# Mutating a nanobody against a limonene-1,2-epoxide hydrolase family protein

The target was a limonene-1,2-epoxide hydrolase family protein from Alphaproteobacteria.

Target sequence: MSGNAQDVVIGFCEAWDRSDIDAILGYLAPDVVYQNVPAPVMHGRDEAAQFLVPLLKKASKIEFKLLSIAVSASGDQVLTERLDRLHFATGVVDIPLMGIFVVRNGQISEWRDYADNGPVVAQFVEAKIDLSKLD

Starting nanobody, numbered sequentially along the chain: EVQLVESGGGLVQPGGSLRLSCAASGFTFSNYIMSWVRQAPGKGLEWVSYISHDGDYTNYADSVKGRFTISRDNSKNTLYLQMNSLRAEDTASYYCARNGKNGYAVAVWGQGTLVTVSS

In silico complex, binder last:
């Protein structure tokens, strides 16, 4: 199915580390299903970009620190243990999380992240990070 | 014209209780995670609590766990915060806030309601 699923996900994390918006979006399938569980699902690359692009423009640096990685027996699902570290002028947001990616045709078709969302929201609030007002 | 209007603040003695309400309009309330955020006089913003769009998942700041309960009534487009065992350090303006669809970032804020806990 996807002999490169692990390489796709590693490449995706590296694109975040260099803040390459075009590469990040290019790793996502046009019909990607993206969710920060248990928040509502975002359908399609365009809806995901409505969150991801302001995030990337507001942050001075984002690190997807890949701690552990595993591939399903079928080869198309990639599980990651990550620390996502988001650097803003007003503070740092740390998100320890487990993520699952489904890779098809060299692109990510499903992306679900599982984190303790309360502390994540707290960090965004307390650093006064507002993504709705980016140009 | 997304609007969030808080009510229920006031003066209360330590150990007392208050229930805050937030009336939401201009969007499909049941599609969004909601938060309560507070700001004590002269202090920064402090996230208080979070509730998932369907109400099935809640989370709280350590400073309020066991004393505050967040809830929502999606049929009434209303978010609630039940505050029990109030302390002087709970004195703050309390804001209703709508999280973005991503779940993390807060995008829309109410005007706030003042809670004063004073003996």
């Amino acid at each position: 199915m996807s002999g490169n699923a692990q390489d796709v996900v590693i490449g995706f994390c590296e694109a975040w580390d260099r803040s390459d918006i075009d590469a990040i979006l290019g790793y996502l399938a046009p019909d990607v299903v993206y969710q920060n569980v248990p928040a509502p699902v975002m359908h399609g690359r365009d809806e995901a970009a409505q969150f991801l692009v302001p995030l990337l423009k507001k942050a001075s640096k984002i690190e997807f620190k890949l701690l552990s990685i595993a591939v399903s027996a079928s080869g198309d699902q990639v599980l990651t243990e990550r620390l996502d570290r988001l650097h803003f002028a007003t503070g740092v947001v740390d998100i320890p999380l487990m993520g699952i990616f489904v890779v098809r045709n060299g692109q990510i078709s499903e992306w679900r992240d599982y984190a303790d969302n309360g502390p994540v929201v707290a960090q965004f609030v307390e650093a006064k990070i507002d993504l709705s007002k980016l140009d | 014209e997304v609007q969030l209007v808080e009510s229920g603040g006031g003066l209360v003695q330590p150990g007392g209780s208050l229930r805050l309400s937030c009336a939401a309009s201009g969007f499909t309330f049941s599609n969004y995670i909601m938060s309560w955020v507070r700001q004590a006089p002269g202090k920064g913003l402090e996230w208080v609590s979070y509730i998932s769009h369907d109400g099935d998942y809640t989370n709280y700041a350590d400073s309020v766990k066991g004393r505050f309960t967040i809830s929502r009534d999606n049929s009434k487009n209303t978010l609630y915060l039940q505050m029990n065992s109030l302390r002087a350090e709970d004195t703050a303006s309390y804001y209703c806030a709508r999280n973005g669809k991503n779940g993390y970032a807060v995008a829309v804020w109410g005007q706030g309601t003042l809670v004063t806990v004073s003996s």

All structures and binding effects described here were computed, and it would take experiments to confirm them.

## CDR2, CDR1 and the target loop around Pro38

The first mutant, Tyr57Leu in the nanobody's CDR2, gave a predicted loss. Tyrosine had rested against Pro38 in a target loop, and leucine did the same, while binder Tyr50 added a contact with target Gly118. The contacts alone did not explain the loss, though a flat aromatic ring may fit against proline better than a branched side chain does.

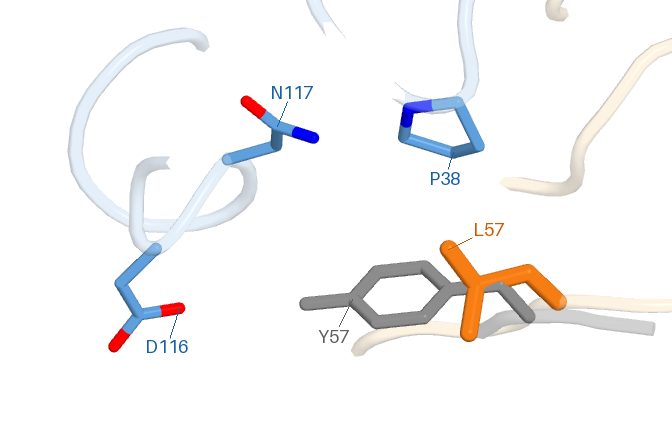
Tyr57Leu near target Pro38, Asp116 and Asn117, with the old side chain in gray, the new one in orange and target residues in blue. The close-ups each come from a single predicted structure, whose polar contacts are dashed; the text counts only contacts that most of the models share.

Tyr50Asp, also in CDR2, was computed to be strongly unfavorable. The tyrosine had lain against target Asn117 and Val121, whereas aspartate kept only Asn117, through a hydrogen bond. Among other shifts, binder Trp47 lost target Val125, and binder Asn59 lost its hydrogen bond to target Asp116. A short, charged side chain was probably a poor substitute for a ring covering a partly hydrophobic helix.

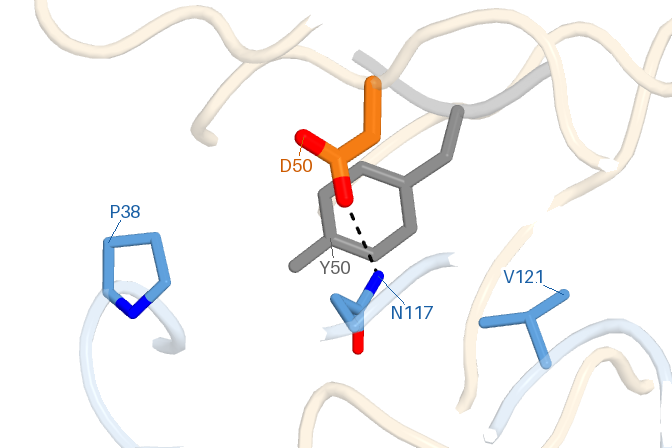
Tyr50Asp with target Pro38, Asn117 and Val121.

The CDR2 mutation His53Asp was predicted to be harmless but no improvement. Histidine had only grazed target Pro38 and Pro40, and aspartate stayed at the fringe of Pro40. With so little contact, there was presumably little to lose or gain.

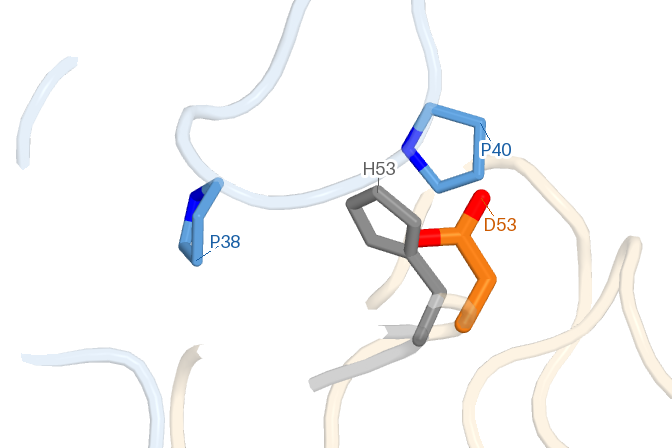
His53Asp with target Pro38 and Pro40.

For Ile33Glu in CDR1, the predicted effect was strongly negative. Glutamate preserved isoleucine's contact with target Ala39 and added a hydrogen bond to its backbone. However, binder Trp47, Tyr50 and Asn59 lost their respective contacts with target Val125, Val121 and Gly118, suggesting that the local bond came at the expense of the wider fit. The starting nanobody remained the running best.

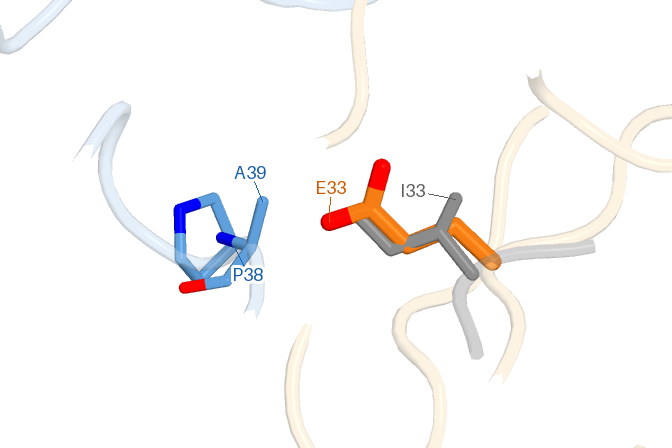
Ile33Glu with target Pro38 and Ala39.

## CDR3 and the surface around target Phe51 and Phe124

The CDR3 double mutant Tyr104Trp with Val106Ile was more likely to bind, by the model. Tryptophan retained tyrosine's contacts with target Asn36, Ile95, Val120 and Phe124 and added a hydrogen bond to Asn117. Isoleucine, like valine, sat against target Val125. The larger indole ring may have filled this mostly hydrophobic site better while offering its NH as a donor, but neither mutation was tested alone. Both entered the running best.

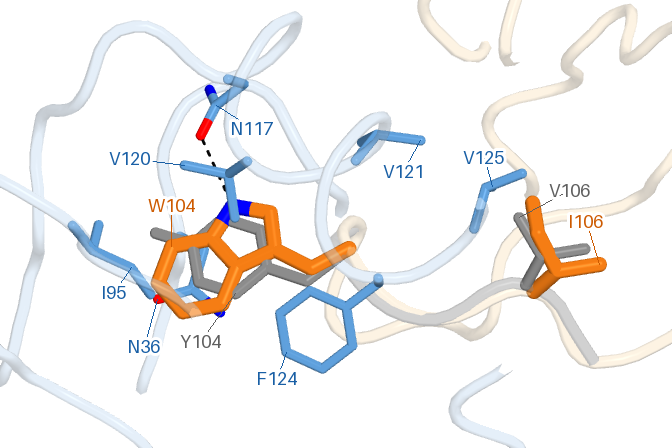
Tyr104Trp and Val106Ile with target Asn36, Ile95, Asn117, Val120, Phe124 and Val125.

Asn102Gly in CDR3 brought a predicted gain. Glycine gave up asparagine's contacts with target Met42 and Phe51 but kept the backbone hydrogen bond to target Asn36. Next door, binder Lys101 gained close contacts with target Met42, Glu47 and Gln50. Removing a side chain may have given the loop the room or flexibility to settle more closely. Gly102 was carried forward.

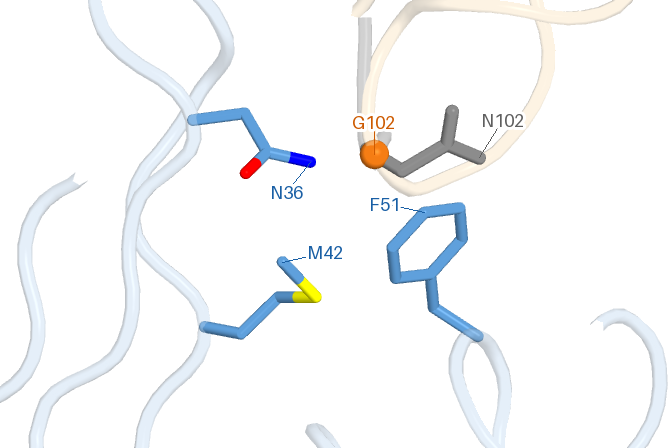
Asn102Gly with target Asn36, Met42 and Phe51.

Further along CDR3, Ala105Val was computed to be neutral. Alanine had touched target Phe124 and Leu131, and valine reached Ile129 and Asp130 as well, while binder Trp109 formed a hydrogen bond to Asp130. In exchange, binder Leu45 lost target Lys128 and binder Lys101 lost target Phe51. These changes may have cancelled out, and Ala105 stayed.

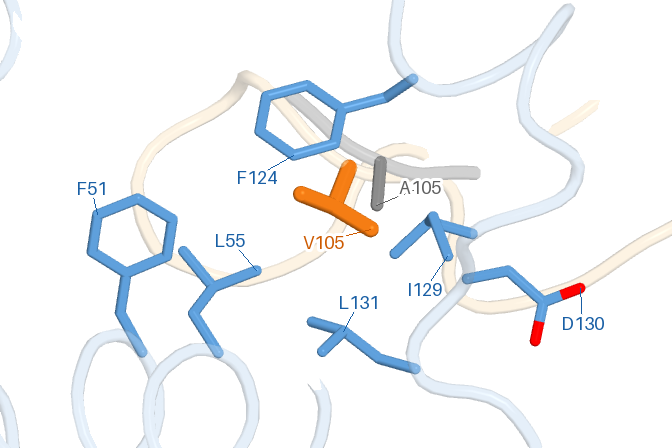
Ala105Val with target Phe124, Ile129, Asp130 and Leu131.

Combining Ser35Met in CDR1 with the reversion Trp104Tyr produced a large predicted loss. Methionine pressed against target Val121, which serine had scarcely reached. Tyrosine lacked the hydrogen bond to target Asn117 and the contact with Phe51 that tryptophan made in the running best, and binder Lys101 lost target Gln50 and Phe51. New bonds elsewhere, including a salt bridge from binder Arg98 to target Asp135, did not compensate. The missing indole, crowding by methionine or both could have been responsible, and neither mutation was kept.

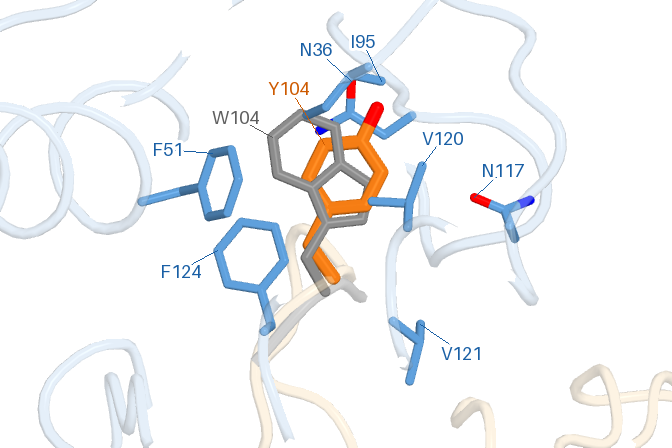
Trp104Tyr with target Asn36, Phe51, Ile95, Asn117, Val120 and Phe124.

Lys101Pro in CDR3 left predicted binding about the same. Lysine had run alongside target Met42, Glu47, Gln50 and Phe51 and formed a salt bridge with Glu47, whereas proline only brushed Phe51. The contacts did not explain why so much could be given up. Perhaps the salt bridge was worth little in competition with water, or proline's rigidity compensated. The running best retained lysine.

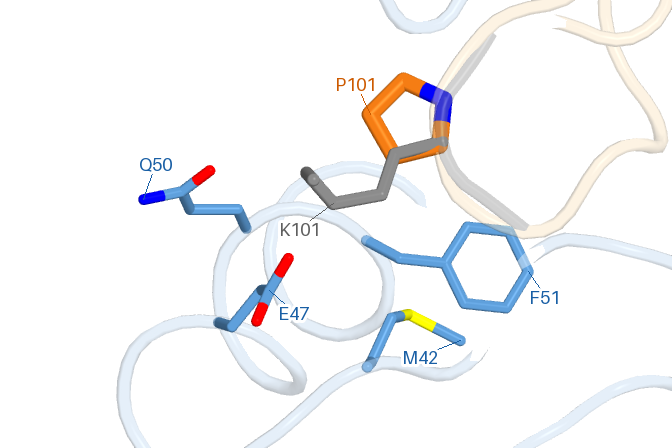
Lys101Pro with target Met42, Glu47, Gln50 and Phe51.

The predicted effect of Gly100His with Ala107Asp, both in CDR3, was neutral. Glycine had made no consistent contact, while histidine reached target Phe51 and Leu131. Aspartate also met Leu131, where alanine had merely skirted target Ser132. Other contacts came and went: binder Ile106 gained a backbone hydrogen bond with Leu131, for example, but binder Asn59 lost its bond to target Asp116. The interface seemed rearranged without net benefit, and the pair was set aside.

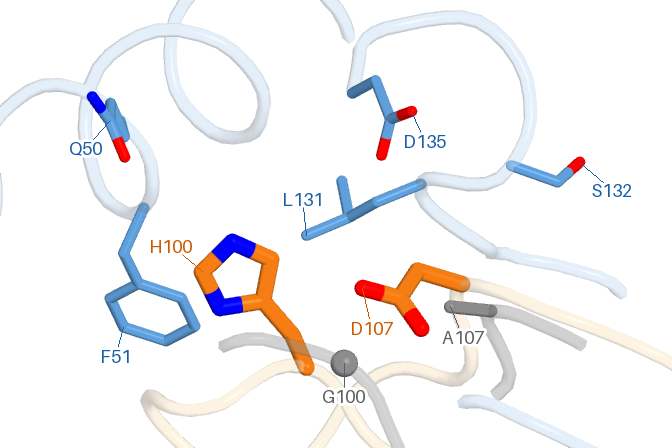
Gly100His and Ala107Asp with target Phe51, Leu131 and Ser132.

## The CDRs beside the target loops at Ala39 and Ser132

Ile33Glu was tried again, now alongside Gly102, Trp104 and Ile106, and was predicted to be harmless. Glutamate held on to target Ala39 but not Pro40, which isoleucine also touched in this background. Binder Tyr50 traded target Val121 for Pro38, and binder Tyr57 gained a hydrogen bond to target Asn117. The contrast with the earlier large loss suggested that a mutation's cost can depend on the surrounding sequence. With no gain, Ile33 stayed.

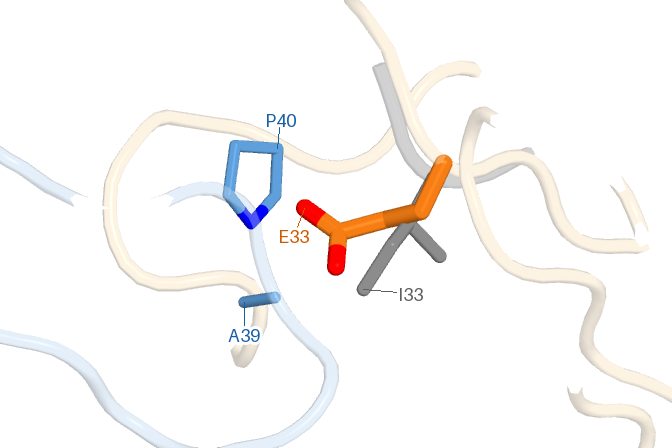
Ile33Glu with target Ala39 and Pro40.

Ala107Thr in CDR3 made no appreciable difference to the prediction and was not kept. Threonine, like alanine, made only glancing contact with target Ser132, so its added bulk and hydroxyl apparently found no useful partner.

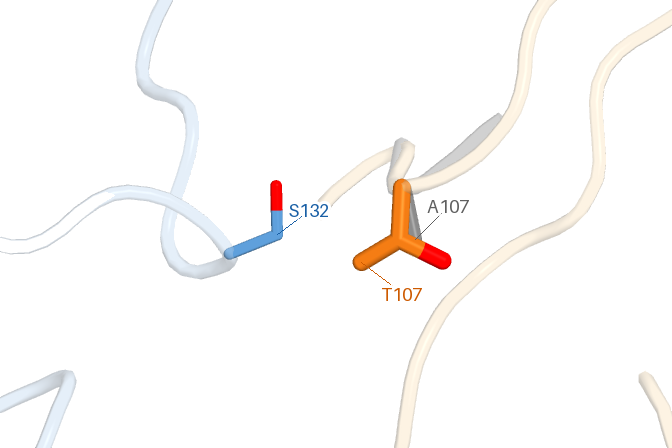
Ala107Thr with target Ser132.

A mutant carrying Gly103Leu and Ile106Thr in CDR3 was much less likely to bind, by the model. Glycine had lain at the margin of target Ala39 and Val121, and leucine reached Pro38 and Asn117. Threonine largely withdrew from target Val125. Binder Tyr50 also lost target Val121, and binder Asn59 lost target Gly118. Leucine may have crowded the interface, and polar threonine may have suited Val125 poorly, but their effects could not be separated. Both were dropped.

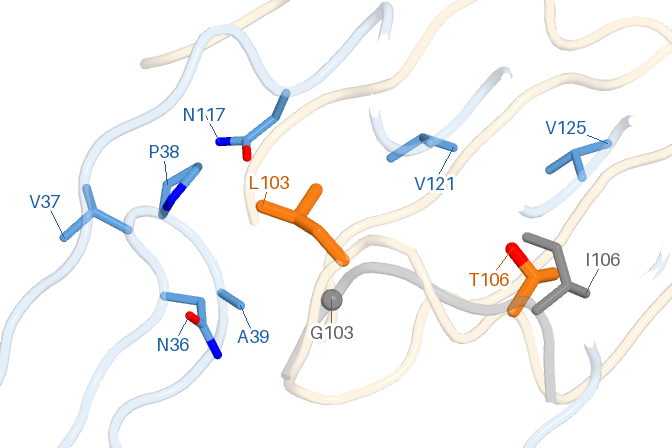
Gly103Leu and Ile106Thr with target Pro38, Ala39, Asn117, Val121 and Val125.

Back in CDR2, Tyr57Phe was computed to be neutral. Phenylalanine lay against target Pro38 just as tyrosine had. Together with the loss for leucine in the starting background, this suggested that the aromatic ring mattered more than the hydroxyl. Tyr57 remained in the running best.

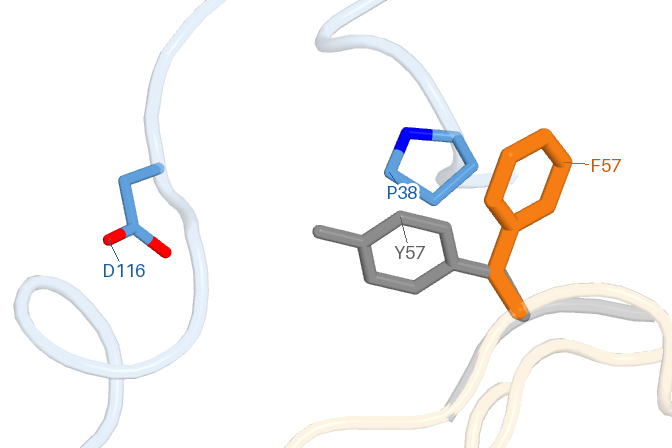
Tyr57Phe with target Pro38 and Asp116.

Ala107Asp, this time alone, was predicted to be helpful. Aspartate stayed as marginal to target Ser132 as alanine had been, so the contacts offered no explanation. Since threonine had been neutral, the charge may have mattered, acting at longer range or on the shape of CDR3. The result also suggested that His100 had offset this benefit in the earlier pair. Asp107 joined the running best.

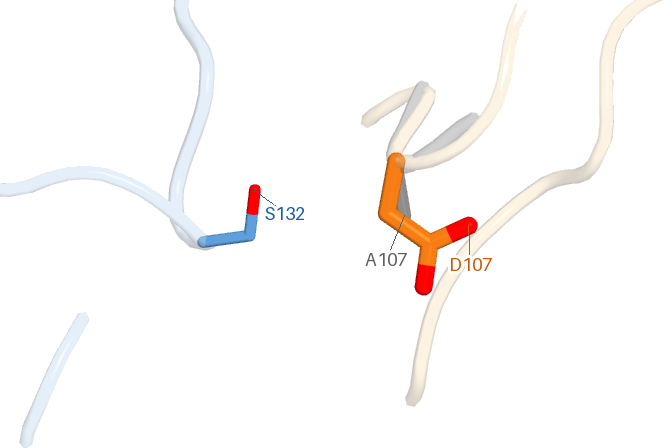
Ala107Asp with target Ser132.

## CDR3 and CDR1 near target Met42 and Pro40

Together, the CDR3 mutations Lys101Trp and Gly102Ser were computed to be highly unfavorable. Tryptophan touched target Met42 and Glu47 but lost Gln50, Phe51 and the salt bridge. Serine preserved the backbone hydrogen bond to target Asn36 and reached Phe51, while binder His53 lost target Pro40. Because proline had removed the salt bridge without penalty, tryptophan's bulk or the return of a side chain at position 102 seemed a likelier cause. Neither was adopted.

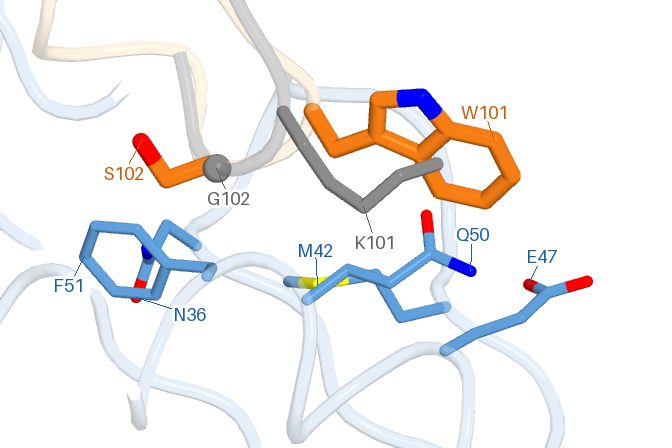
Lys101Trp and Gly102Ser with target Asn36, Met42, Glu47, Gln50 and Phe51.

Asn31Ser in CDR1 gave neither a predicted gain nor a loss. Both side chains were almost out of reach of target Pro40, which probably left the swap with little influence. Asn31 was retained.

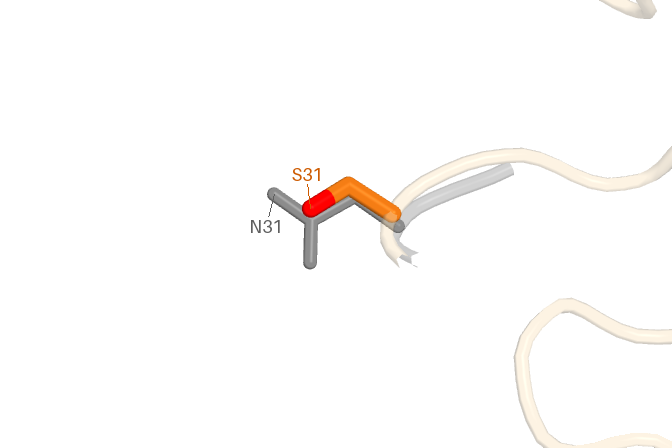
Asn31Ser, with no target residue close enough to be drawn.

## The interface as a whole

The best design overall carried Asn102Gly, Tyr104Trp, Val106Ile and Ala107Asp, all in CDR3. It showed a large predicted gain over the starting nanobody, and its interface was modelled with confidence.

Final sequence: EVQLVESGGGLVQPGGSLRLSCAASGFTFSNYIMSWVRQAPGKGLEWVSYISHDGDYTNYADSVKGRFTISRDNSKNTLYLQMNSLRAEDTASYYCARNGKGGWAIDVWGQGTLVTVSS

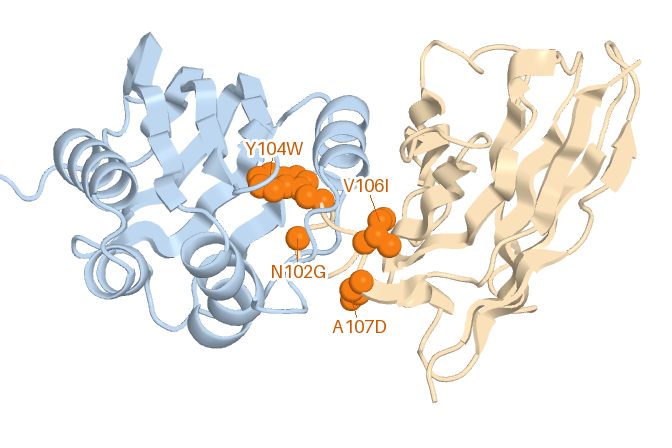
The final complex, with the target in pale blue, the binder in pale orange and side chains that differ from the start as orange spheres.

The predictions favored a binder that covered the target's helical surface from Asn117 to Val125 with aromatic and aliphatic side chains. In CDR3, the preferred combination was tryptophan at 104, joining hydrophobic contacts with a hydrogen bond to target Asn117, and isoleucine at 106 against target Val125. Alanine sufficed at 105. Binder Tyr50 was much preferred to aspartate. Framework residues Val37, Leu45 and Trp47, along with CDR2 Asn59, completed this face, although they were never mutated.

Around target Asn36 to Pro40, the predictions favored glycine at binder position 102, bonding through its backbone, and an aromatic ring at 57. Isoleucine was the safer choice at 33, where glutamate was tolerated in only one of two backgrounds. Lysine at 101 reached target Glu47 and Phe51, though proline did about as well. At the rim, aspartate was preferred at 107, while positions 31 and 53 tolerated the substitutions tried.

Besides aspartate at 50 and leucine at 57, the predictions argued against three pairs whose members were not tested separately: Ser35Met with Trp104Tyr, Gly103Leu with Ile106Thr, and Lys101Trp with Gly102Ser. Each enlarged a small residue while altering an established contact. Extra contacts alone did not reliably improve predicted binding, and the favored mutants were ones that left the coverage of the target's helical surface intact.